The surface this binder covers is a largely nonpolar stretch of helices, with a loop at one edge, on a TetR-family bacterial regulatory protein from Enterobacterales. The binder is a helical minibinder of 88 residues. All structures and outcomes here are computed predictions, and nothing has been measured at the bench.

Target sequence: MPKPEYSQCLTTSSSMQEKIKDITHNLLIAHGYHKTTFGVIAKALQITTTNIHYHFGNKNHLVEIVVREYVAEAKKNHSIIWLDTTTLEQKVAQVVAYNYRLYRKYNPDDKGRHPWSLIGRLLLESDVLSDAAYRSLASFTQTMYDVISQAVEYAWQQG

Starting binder sequence: MSELTKKLKIIKEKLQKLKILDNSEDAEEEIEKLEDEIDEDIDELSDIEEGVDKEIVIKMIIFMPFMSGRQFFKAAKVIEVLFKKLKK

The predicted pose of the binder on its target:
């Protein structure tokens, strides 16, 4: 029997599950929920739709996972900025820099013609999302309100 | 509505117009004019001597992540102005 692939993953390889999630993330931003189909994903990765079904079952489940993981990472990155001991002006500058980096990933020509925010894109399509995906998106908004309020309250008390 | 709140509403409406124009062909001159108007409105906002409650600053910061690429630099300038106007 060959050695388990996870031993080699310690060296940098992405699993097929991770590749499917990564491409789904990018397609959701670029094209939205309806146009992000297993057929499109399978073609982009040169795999079968059966392979995607094996890993994720259905589109709603794949999207729930992608949204949940993105929201968890976004909450973490934003909370680090907002809850740091930096000034409010420094926090705003860091959030601008973070968003500008994401923006440039999808707009390398700096012309602003392409969507770049998964959360912004999917909130416009919230009526077609599963309840679990929608609750994940809503939890991001609530967490941002909470950490931003704390940062502004701290700055207000200093002034 | 206070003078400061009216000016903020005008700025937010112009930022939304800027987003619509970004998707239009041959709108470069109109975009530049609107950007200049927004900059002037931000300068006027800075000159208003009225202070702001923290809730206004929070709402503007929360609005920022939903902006297009051109808008968030202008929104950041608005937030910096509002932060200097925070009242105790």
């Amino acid at each position: 029997m060959p050695k388990p692939e996870y031993s080699q993953c310690l060296t940098t390889s992405s699993s097929m599950q991770e590749k499917i999630k990564d491409i789904t993330h990018n397609l959701l931003i670029a094209h939205g929920y309806h146009k992000t189909t297993f057929g499109v994903i399978a073609k982009a990765l040169q795999i079968t739709t059966t392979n995607i079904h094996y890993h994720f079952g259905n589109k709603n489940h794949l999207v729930e996972i992608v949204v949940r993981e993105y929201v968890a990472e976004a909450k973490k990155n934003h909370s680090i900025i907002w809850l740091d001991t930096t000034t409010l002006e420094q926090k705003v500058a860091q959030v601008v820099a973070y968003n500008y980096r994401l923006y440039r990933k999808y707009n390398p020509d700096d012309k602003g013609r392409h969507p770049w925010s998964l959360i912004g894109r999917l909130l416009l399509e919230s009526d077609v999302l599963s309840d679990a995906a929608y609750r994940s998106l809503a939890s991001f908004t609530q967490t941002m309100y909470d950490v931003i309020s704390q940062a502004v309250e701290y700055a207000w008390q200093q002034g | 509505m206070s003078e400061l709140t009216k000016k903020l509403k005008i700025i937010k409406e112009k930022l939304q117009k800027l987003k619509i124009l970004d998707n239009s062909e041959d709108a470069e001159e109109e975009i530049e004019k609107l950007e200049d108007e927004i900059d002037e409105d931000i300068d006027e906002l800075s000159d208003i001597e009225e202070g702001v409650d923290k809730e206004i600053v929070i709402k503007m910061i929360i609005f920022m992540p939903f902006m297009s690429g051109r808008q968030f630099f202008k929104a950041a300038k608005v937030i910096e102005v509002l932060f200097k106007k925070l009242k105790k």

The starting model uses mainly the binder's third and fourth helices. Each design makes substitutions in the baseline, the best binder so far, and is compared with it.

I79K is predicted to bind far worse. Binder I79, on the fourth helix, rests against target V92, and with lysine the model finds no reliable placement for the binder. A charge is probably hard to accommodate against valine, which offers it no polar partner.

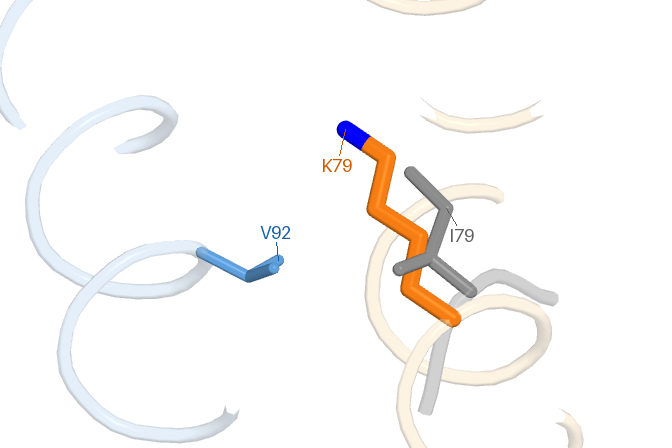
I79K beside target V92, with the old side chain in gray, the new one in orange and the target in blue. Here and below, any dashes link polar atoms that lie close in one sampled model; the discussion ignores those that don't recur across predictions.

F72Y is expected to hurt. Binder F72 lies against target N99, Y100 and Y103, whereas the tyrosine version leaves the binding arrangement uncertain. The only addition is a hydroxyl, which may lack room or a hydrogen-bonding partner here.

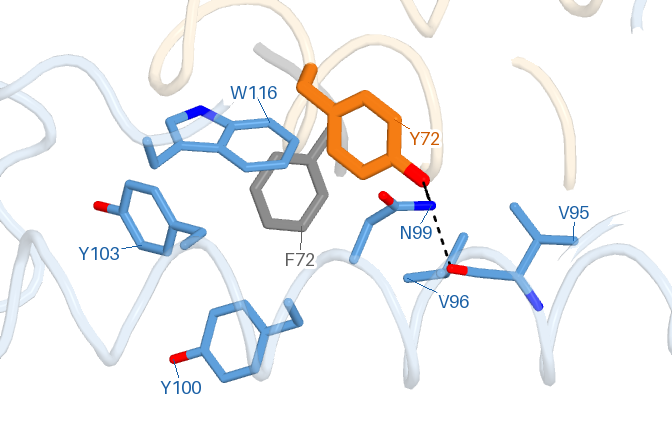
F72Y with target V95, V96, N99, Y100, Y103 and W116.

The calculation disfavors I58V. On the third helix, binder I58 touches target Y145, I148 and V152; valine keeps the first two but misses V152. New contacts from binder E55 to target Y145 and binder A76 to target V96 do not compensate. Being a carbon shorter, valine may fill this hydrophobic patch less well.

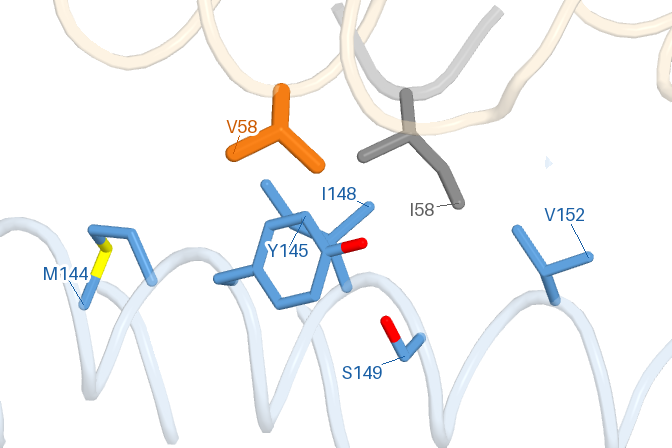
I58V with target M144, Y145, I148, S149 and V152.

For I56T, the predicted effect is positive. Neither residue at this third-helix position keeps a steady hold on the target, although binder E80 now meets target E89. The contacts do not explain the gain. I56T enters the baseline.

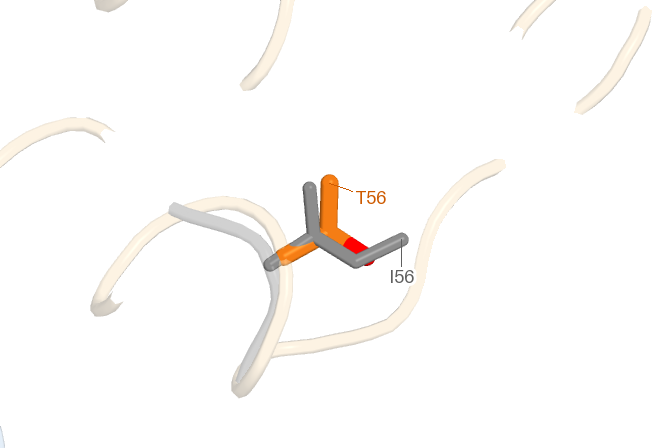
I56T, with no target residue close enough to be drawn.

M64F+F83L leaves predicted binding about the same. At binder position 64, phenylalanine covers target V92 and V95 just as methionine does. At 83, leucine keeps target L88 and exchanges A155 for E89. Binder K54 gains contact with target E153, while binder E80 leaves target E89. Both swaps preserve hydrophobic character and may simply be tolerated, though opposing effects could also cancel. Neither is kept.

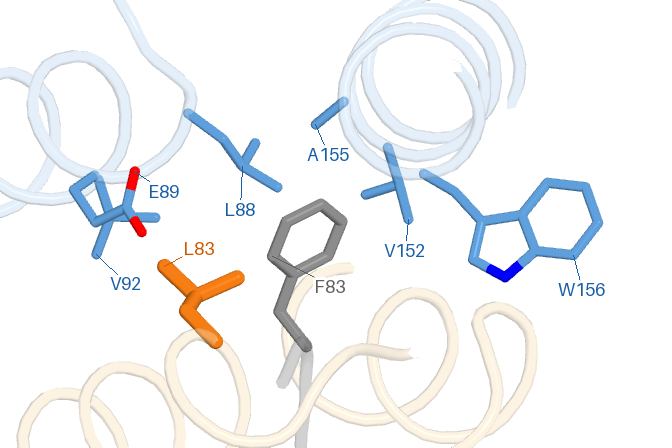
F83L with target L88, E89, V92, V152, A155 and W156.

N23L+I58Y is predicted to bind worse. Binder N23, on the first helix, only grazes the target loop at K111, G112 and R113, and leucine makes no lasting contact. Binder I58 spans target Y145, I148, S149 and V152 in the current baseline, but tyrosine retains only I148 and V152, and the binder docks differently. The ring may be a poor match for a site that suits isoleucine, but the two substitutions cannot be separated.

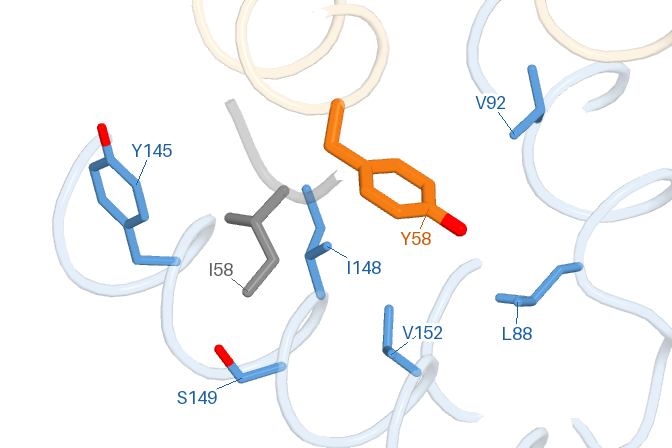
I58Y with target L88, V92, Y145, I148, S149 and V152.

N23S+V57A+A76Y+E80D is strongly disfavored by the calculation. In the baseline, binder N23 skims the target loop, V57 touches target V152, A76 sits lightly over target V92 and V96, and E80 meets target E89. The variant has no dependable docked model. Crowding by tyrosine in alanine's small space is plausible, as is lost packing at 57, but no single cause is isolated.

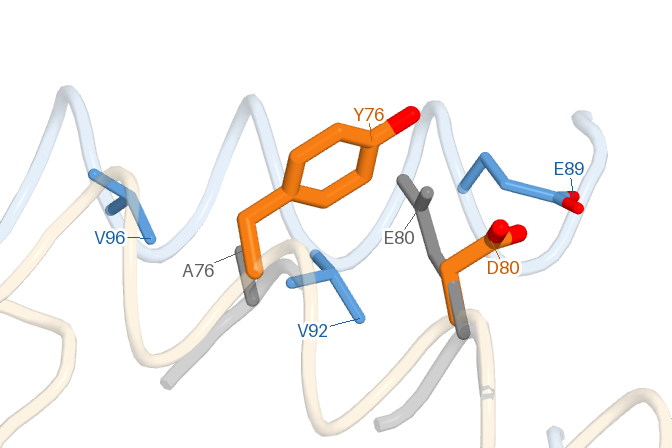
A76Y and E80D, with the variant laid onto the earlier design's pose, near target E89, V92 and V96.

P65W makes little difference to the prediction. Binder P65, on the third helix, just brushes target W116, while tryptophan reaches target H78, F140 and M144. The binder shifts, adding a backbone hydrogen bond from its D22 to target R113, a salt bridge from its E28 to target K111, and contact between its K54 and target E153. Meanwhile, binder I58, F72 and I79 lose target I148, Y100 and V92, respectively. The gains and losses appear to balance, and the baseline stands.

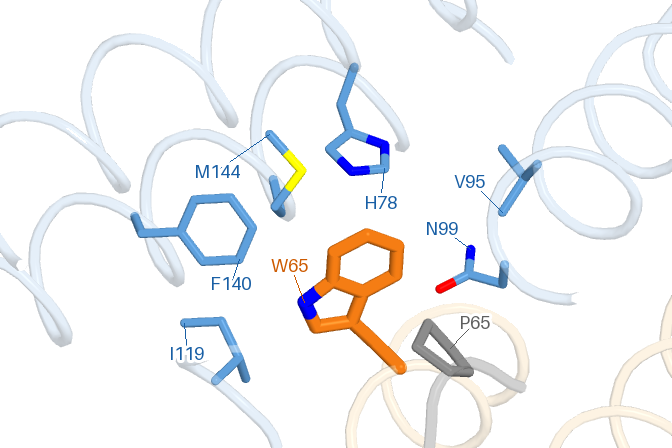
P65W with target H78, V95, N99, I119, F140 and M144.

The predicted effect of L86Y is negative. Binder L86, near the end of the fourth helix, leans on target W156, and tyrosine adds target V152. However, the binder moves, and its F72, E80 and F83 part from target Y100, E89 and A155. The larger ring seems to gain local contact at the expense of the wider fit.

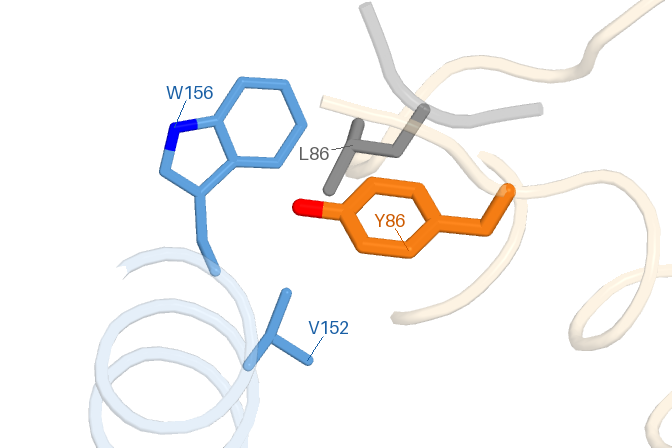
L86Y with target V152 and W156.

E55F is expected to weaken binding. Binder E55, on the third helix, hydrogen-bonds to target Y145; phenylalanine cannot do so and finds no steady partner. In the shifted complex, binder F73 gains target Y103, but binder I79, E80 and F83 lose target V92, E89 and A155. This suggests that an acceptor for the tyrosine hydroxyl is more useful here than hydrophobic bulk.

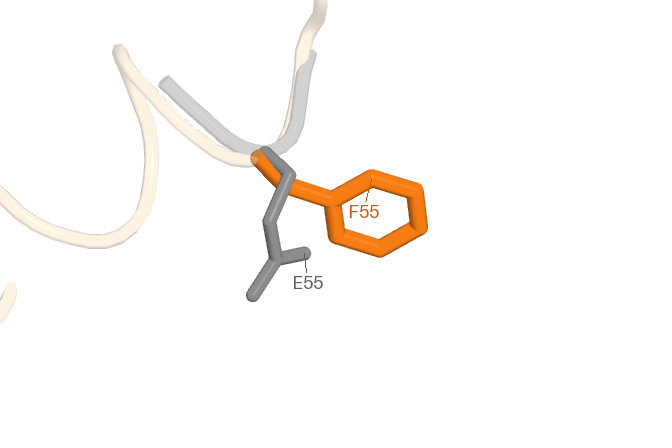
E55F, with the old binder laid onto the new pose and no target residue close enough to be drawn.

I58V+F72Y+A76E+L86F is disfavored by the calculation. This time binder V58 keeps all of isoleucine's partners, so losing target V152 is not an inevitable result of shortening it. Binder Y72 holds target V96 and N99 but gives up Y100 and W116. Binder E76 lacks alanine's light touch on target V92 and V96, and binder F86 adds target V152 to W156. The hydrogen bond from binder E55 to target Y145 also disappears. I58V and F72Y each hurt the prediction alone in the starting binder, so both may contribute, but their shares are unknown.

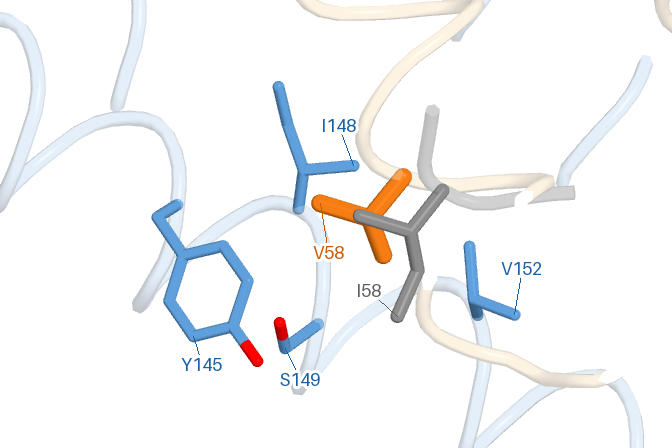
I58V with target Y145, I148, S149 and V152.

G69M is predicted to bind worse. Binder G69, in the loop between the third and fourth helices, hardly reaches target Y100, Y103 and D110. Methionine presses against target N99, Y100, Y103 and W116, while binder F72 trades target Y100 and W116 for V95 and binder I79 loses target V92. The new side chain may be competing with F72 for space, or the turn may need glycine's flexibility.

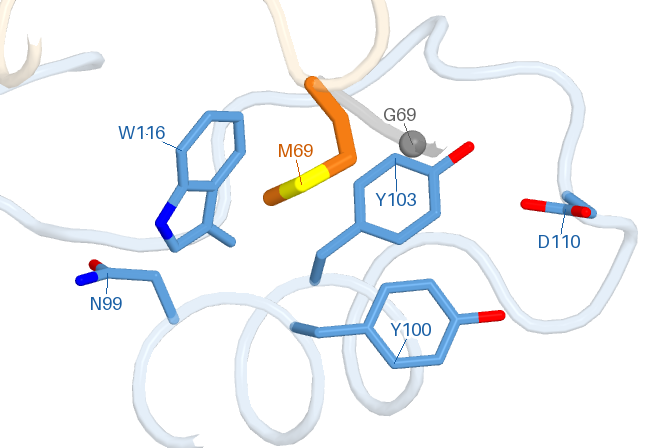
G69M with target N99, Y100, Y103, D110 and W116.

The calculation disfavors I62V+S68P+G69D+L86I. Binder positions 62 and 86 keep their partners, target Y145 and W156. In the binder loop, proline gives up serine's contact with target Y103 and only skims W116, while aspartate at 69 forms a hydrogen bond to target W116. The binder shifts, with its F72 and E80 losing target Y100 and E89, and its F83 moving from target A155 to E89 and V92. Adding proline and removing glycine both restrict the backbone, which may strain the turn, though neither is isolated here.

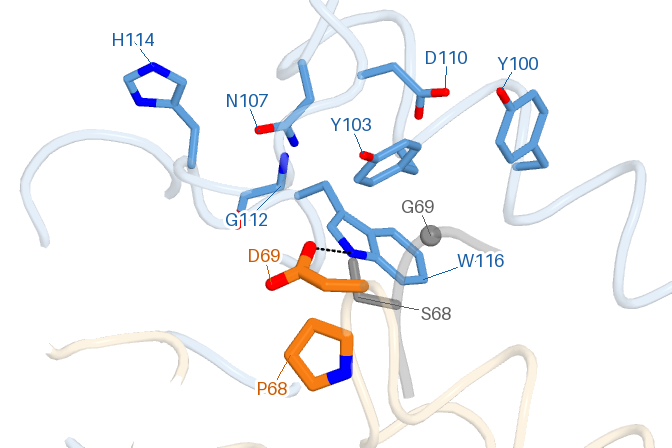
G69D and S68P with target Y100, Y103, N107, D110, G112, H114 and W116.

P65M is expected to help. In place of proline's faint contact with target W116, methionine reaches target H78, V95 and M144. As the binder shifts, its F66 gains target I119 and F140 and its K54 meets target E153. Binder I58, F72 and I79 lose the same contacts as with P65W, so those losses alone do not decide an outcome. A flexible chain probably settles into this mostly hydrophobic pocket more easily than tryptophan's rigid rings. P65M is carried forward.

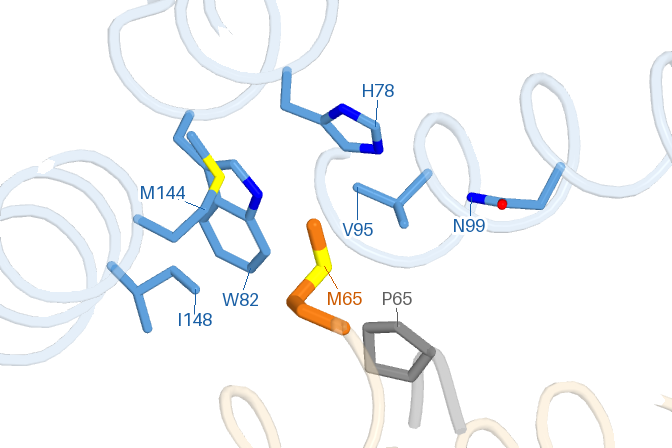
P65M with target H78, W82, V95, N99, M144 and I148.

F66Q+F83I is predicted to bind better. Binder F66, on the third helix, lies against target I119, L123, F140 and T141; glutamine keeps L123 and makes a hydrogen bond to T141. At binder position 83, isoleucine retains target L88 and E89 and releases V92, which binder I79 regains. Binder K88 reaches target W156 and Q157, while the salt bridge from binder K87 to target E89 is lost. An amide suits a threonine hydroxyl, and a smaller residue at 83 may let the helix settle, but the credit belongs to the pair. Both join the baseline.

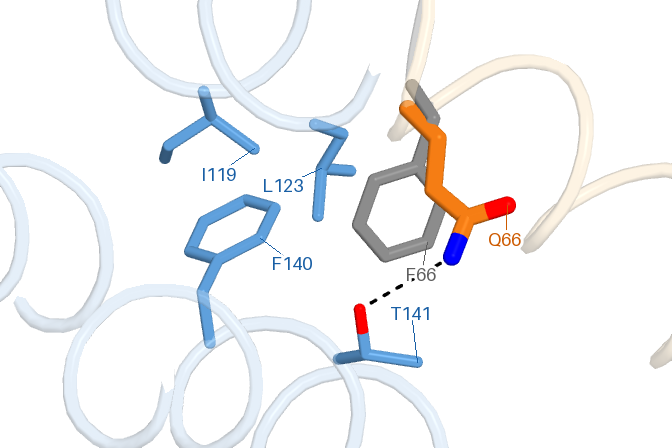
F66Q with target I119, L123, F140 and T141.

The calculation favors D22L+I61A+I62V+S68G. Binder position 22 stays at the fringe of target G112 and R113. On the third helix, binder A61 keeps target I148 but drops W82, and binder V62 keeps target Y145 but drops M144 and I148. Binder S68 touches target P115, S117 and G120 and hydrogen-bonds to the backbone of W116 and S117; glycine pairs with that same backbone through its own. Binder N23 gains a hydrogen bond to target R121 and contact with L124, and binder E55 again bonds to target Y145, although binder K54, V57 and F72 lose some packing. Smaller side chains may let the binder seat more comfortably, but only the combination is tested. All four are kept.

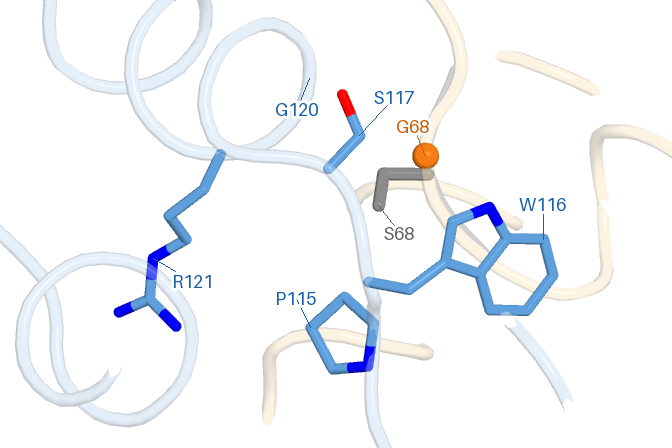
S68G with target P115, W116, S117, G120 and R121.

With F72I, the predicted effect is about neutral. Binder F72 now covers target V95, V96 and N99, and isoleucine keeps only N99. Binder A61 picks up target W82 and binder M64 picks up target V95, perhaps making up the difference. An aromatic ring at 72 thus seems dispensable in this baseline, but the substitution is not adopted.

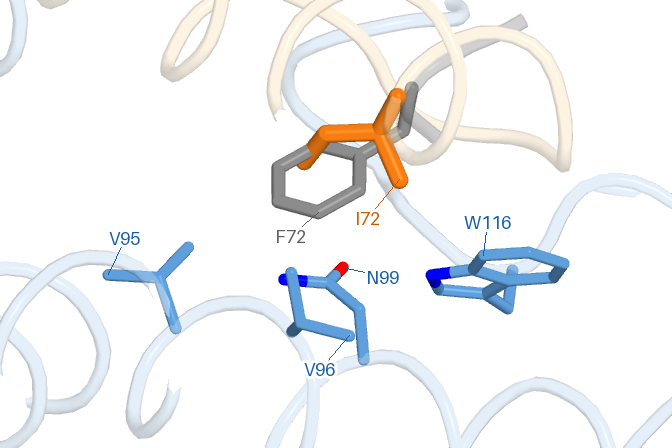
F72I with target V95, V96, N99 and W116.

The best design overall carries D22L+I56T+I61A+I62V+P65M+F66Q+S68G+F83I. It is predicted to bind far better than the starting binder, and its interface is modelled with confidence.

Final binder sequence: MSELTKKLKIIKEKLQKLKILLNSEDAEEEIEKLEDEIDEDIDELSDIEEGVDKETVIKMAVFMMQMGGRQFFKAAKVIEVLIKKLKK

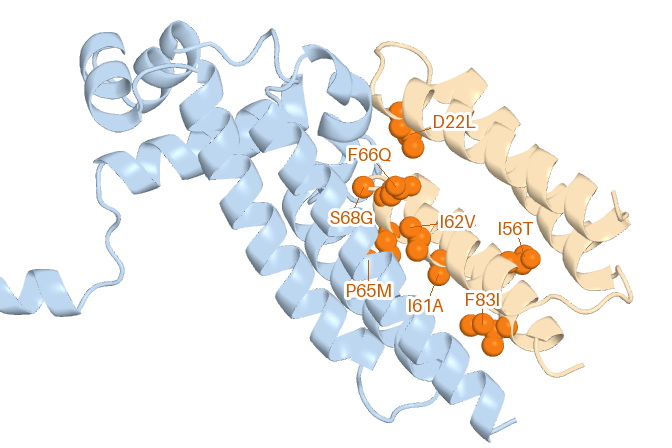
The whole final complex, with the target in pale blue, the binder in pale orange and the side chains that differ from the start as orange spheres.

For this target, the predictions favor a hydrophobic center built from well-fitting side chains. Binder position 65 does best with flexible methionine, which ends up among target H78, W82, V95, F140 and M144. Isoleucine suits 58, over target Y145, I148, S149 and V152, and small nonpolar neighbors at 61 and 62 are accepted as part of a combined change. Along the fourth helix, the favored design puts a nonpolar residue at 72 against target N99, phenylalanine at 73 against target V96, Y100, Y103 and W116, and aliphatic residues at 79, 83 and 86 against target V92, L88 and W156.

Around that center, the models favor polar groups with specific partners: binder E55 with target Y145, binder K54 with target E153, binder Q66 with target T141, binder N23 with target R121, and binder R70 with the backbone of target K111 and G112. They also favor glycines at binder positions 68 and 69, the first pairing with the backbone of target W116 and S117. The calculation argues against lysine at binder position 79, valine at 58, tyrosine at 72 or 86, phenylalanine at 55 and methionine at 69, and it gives no reason to add bulk merely to touch more of the target.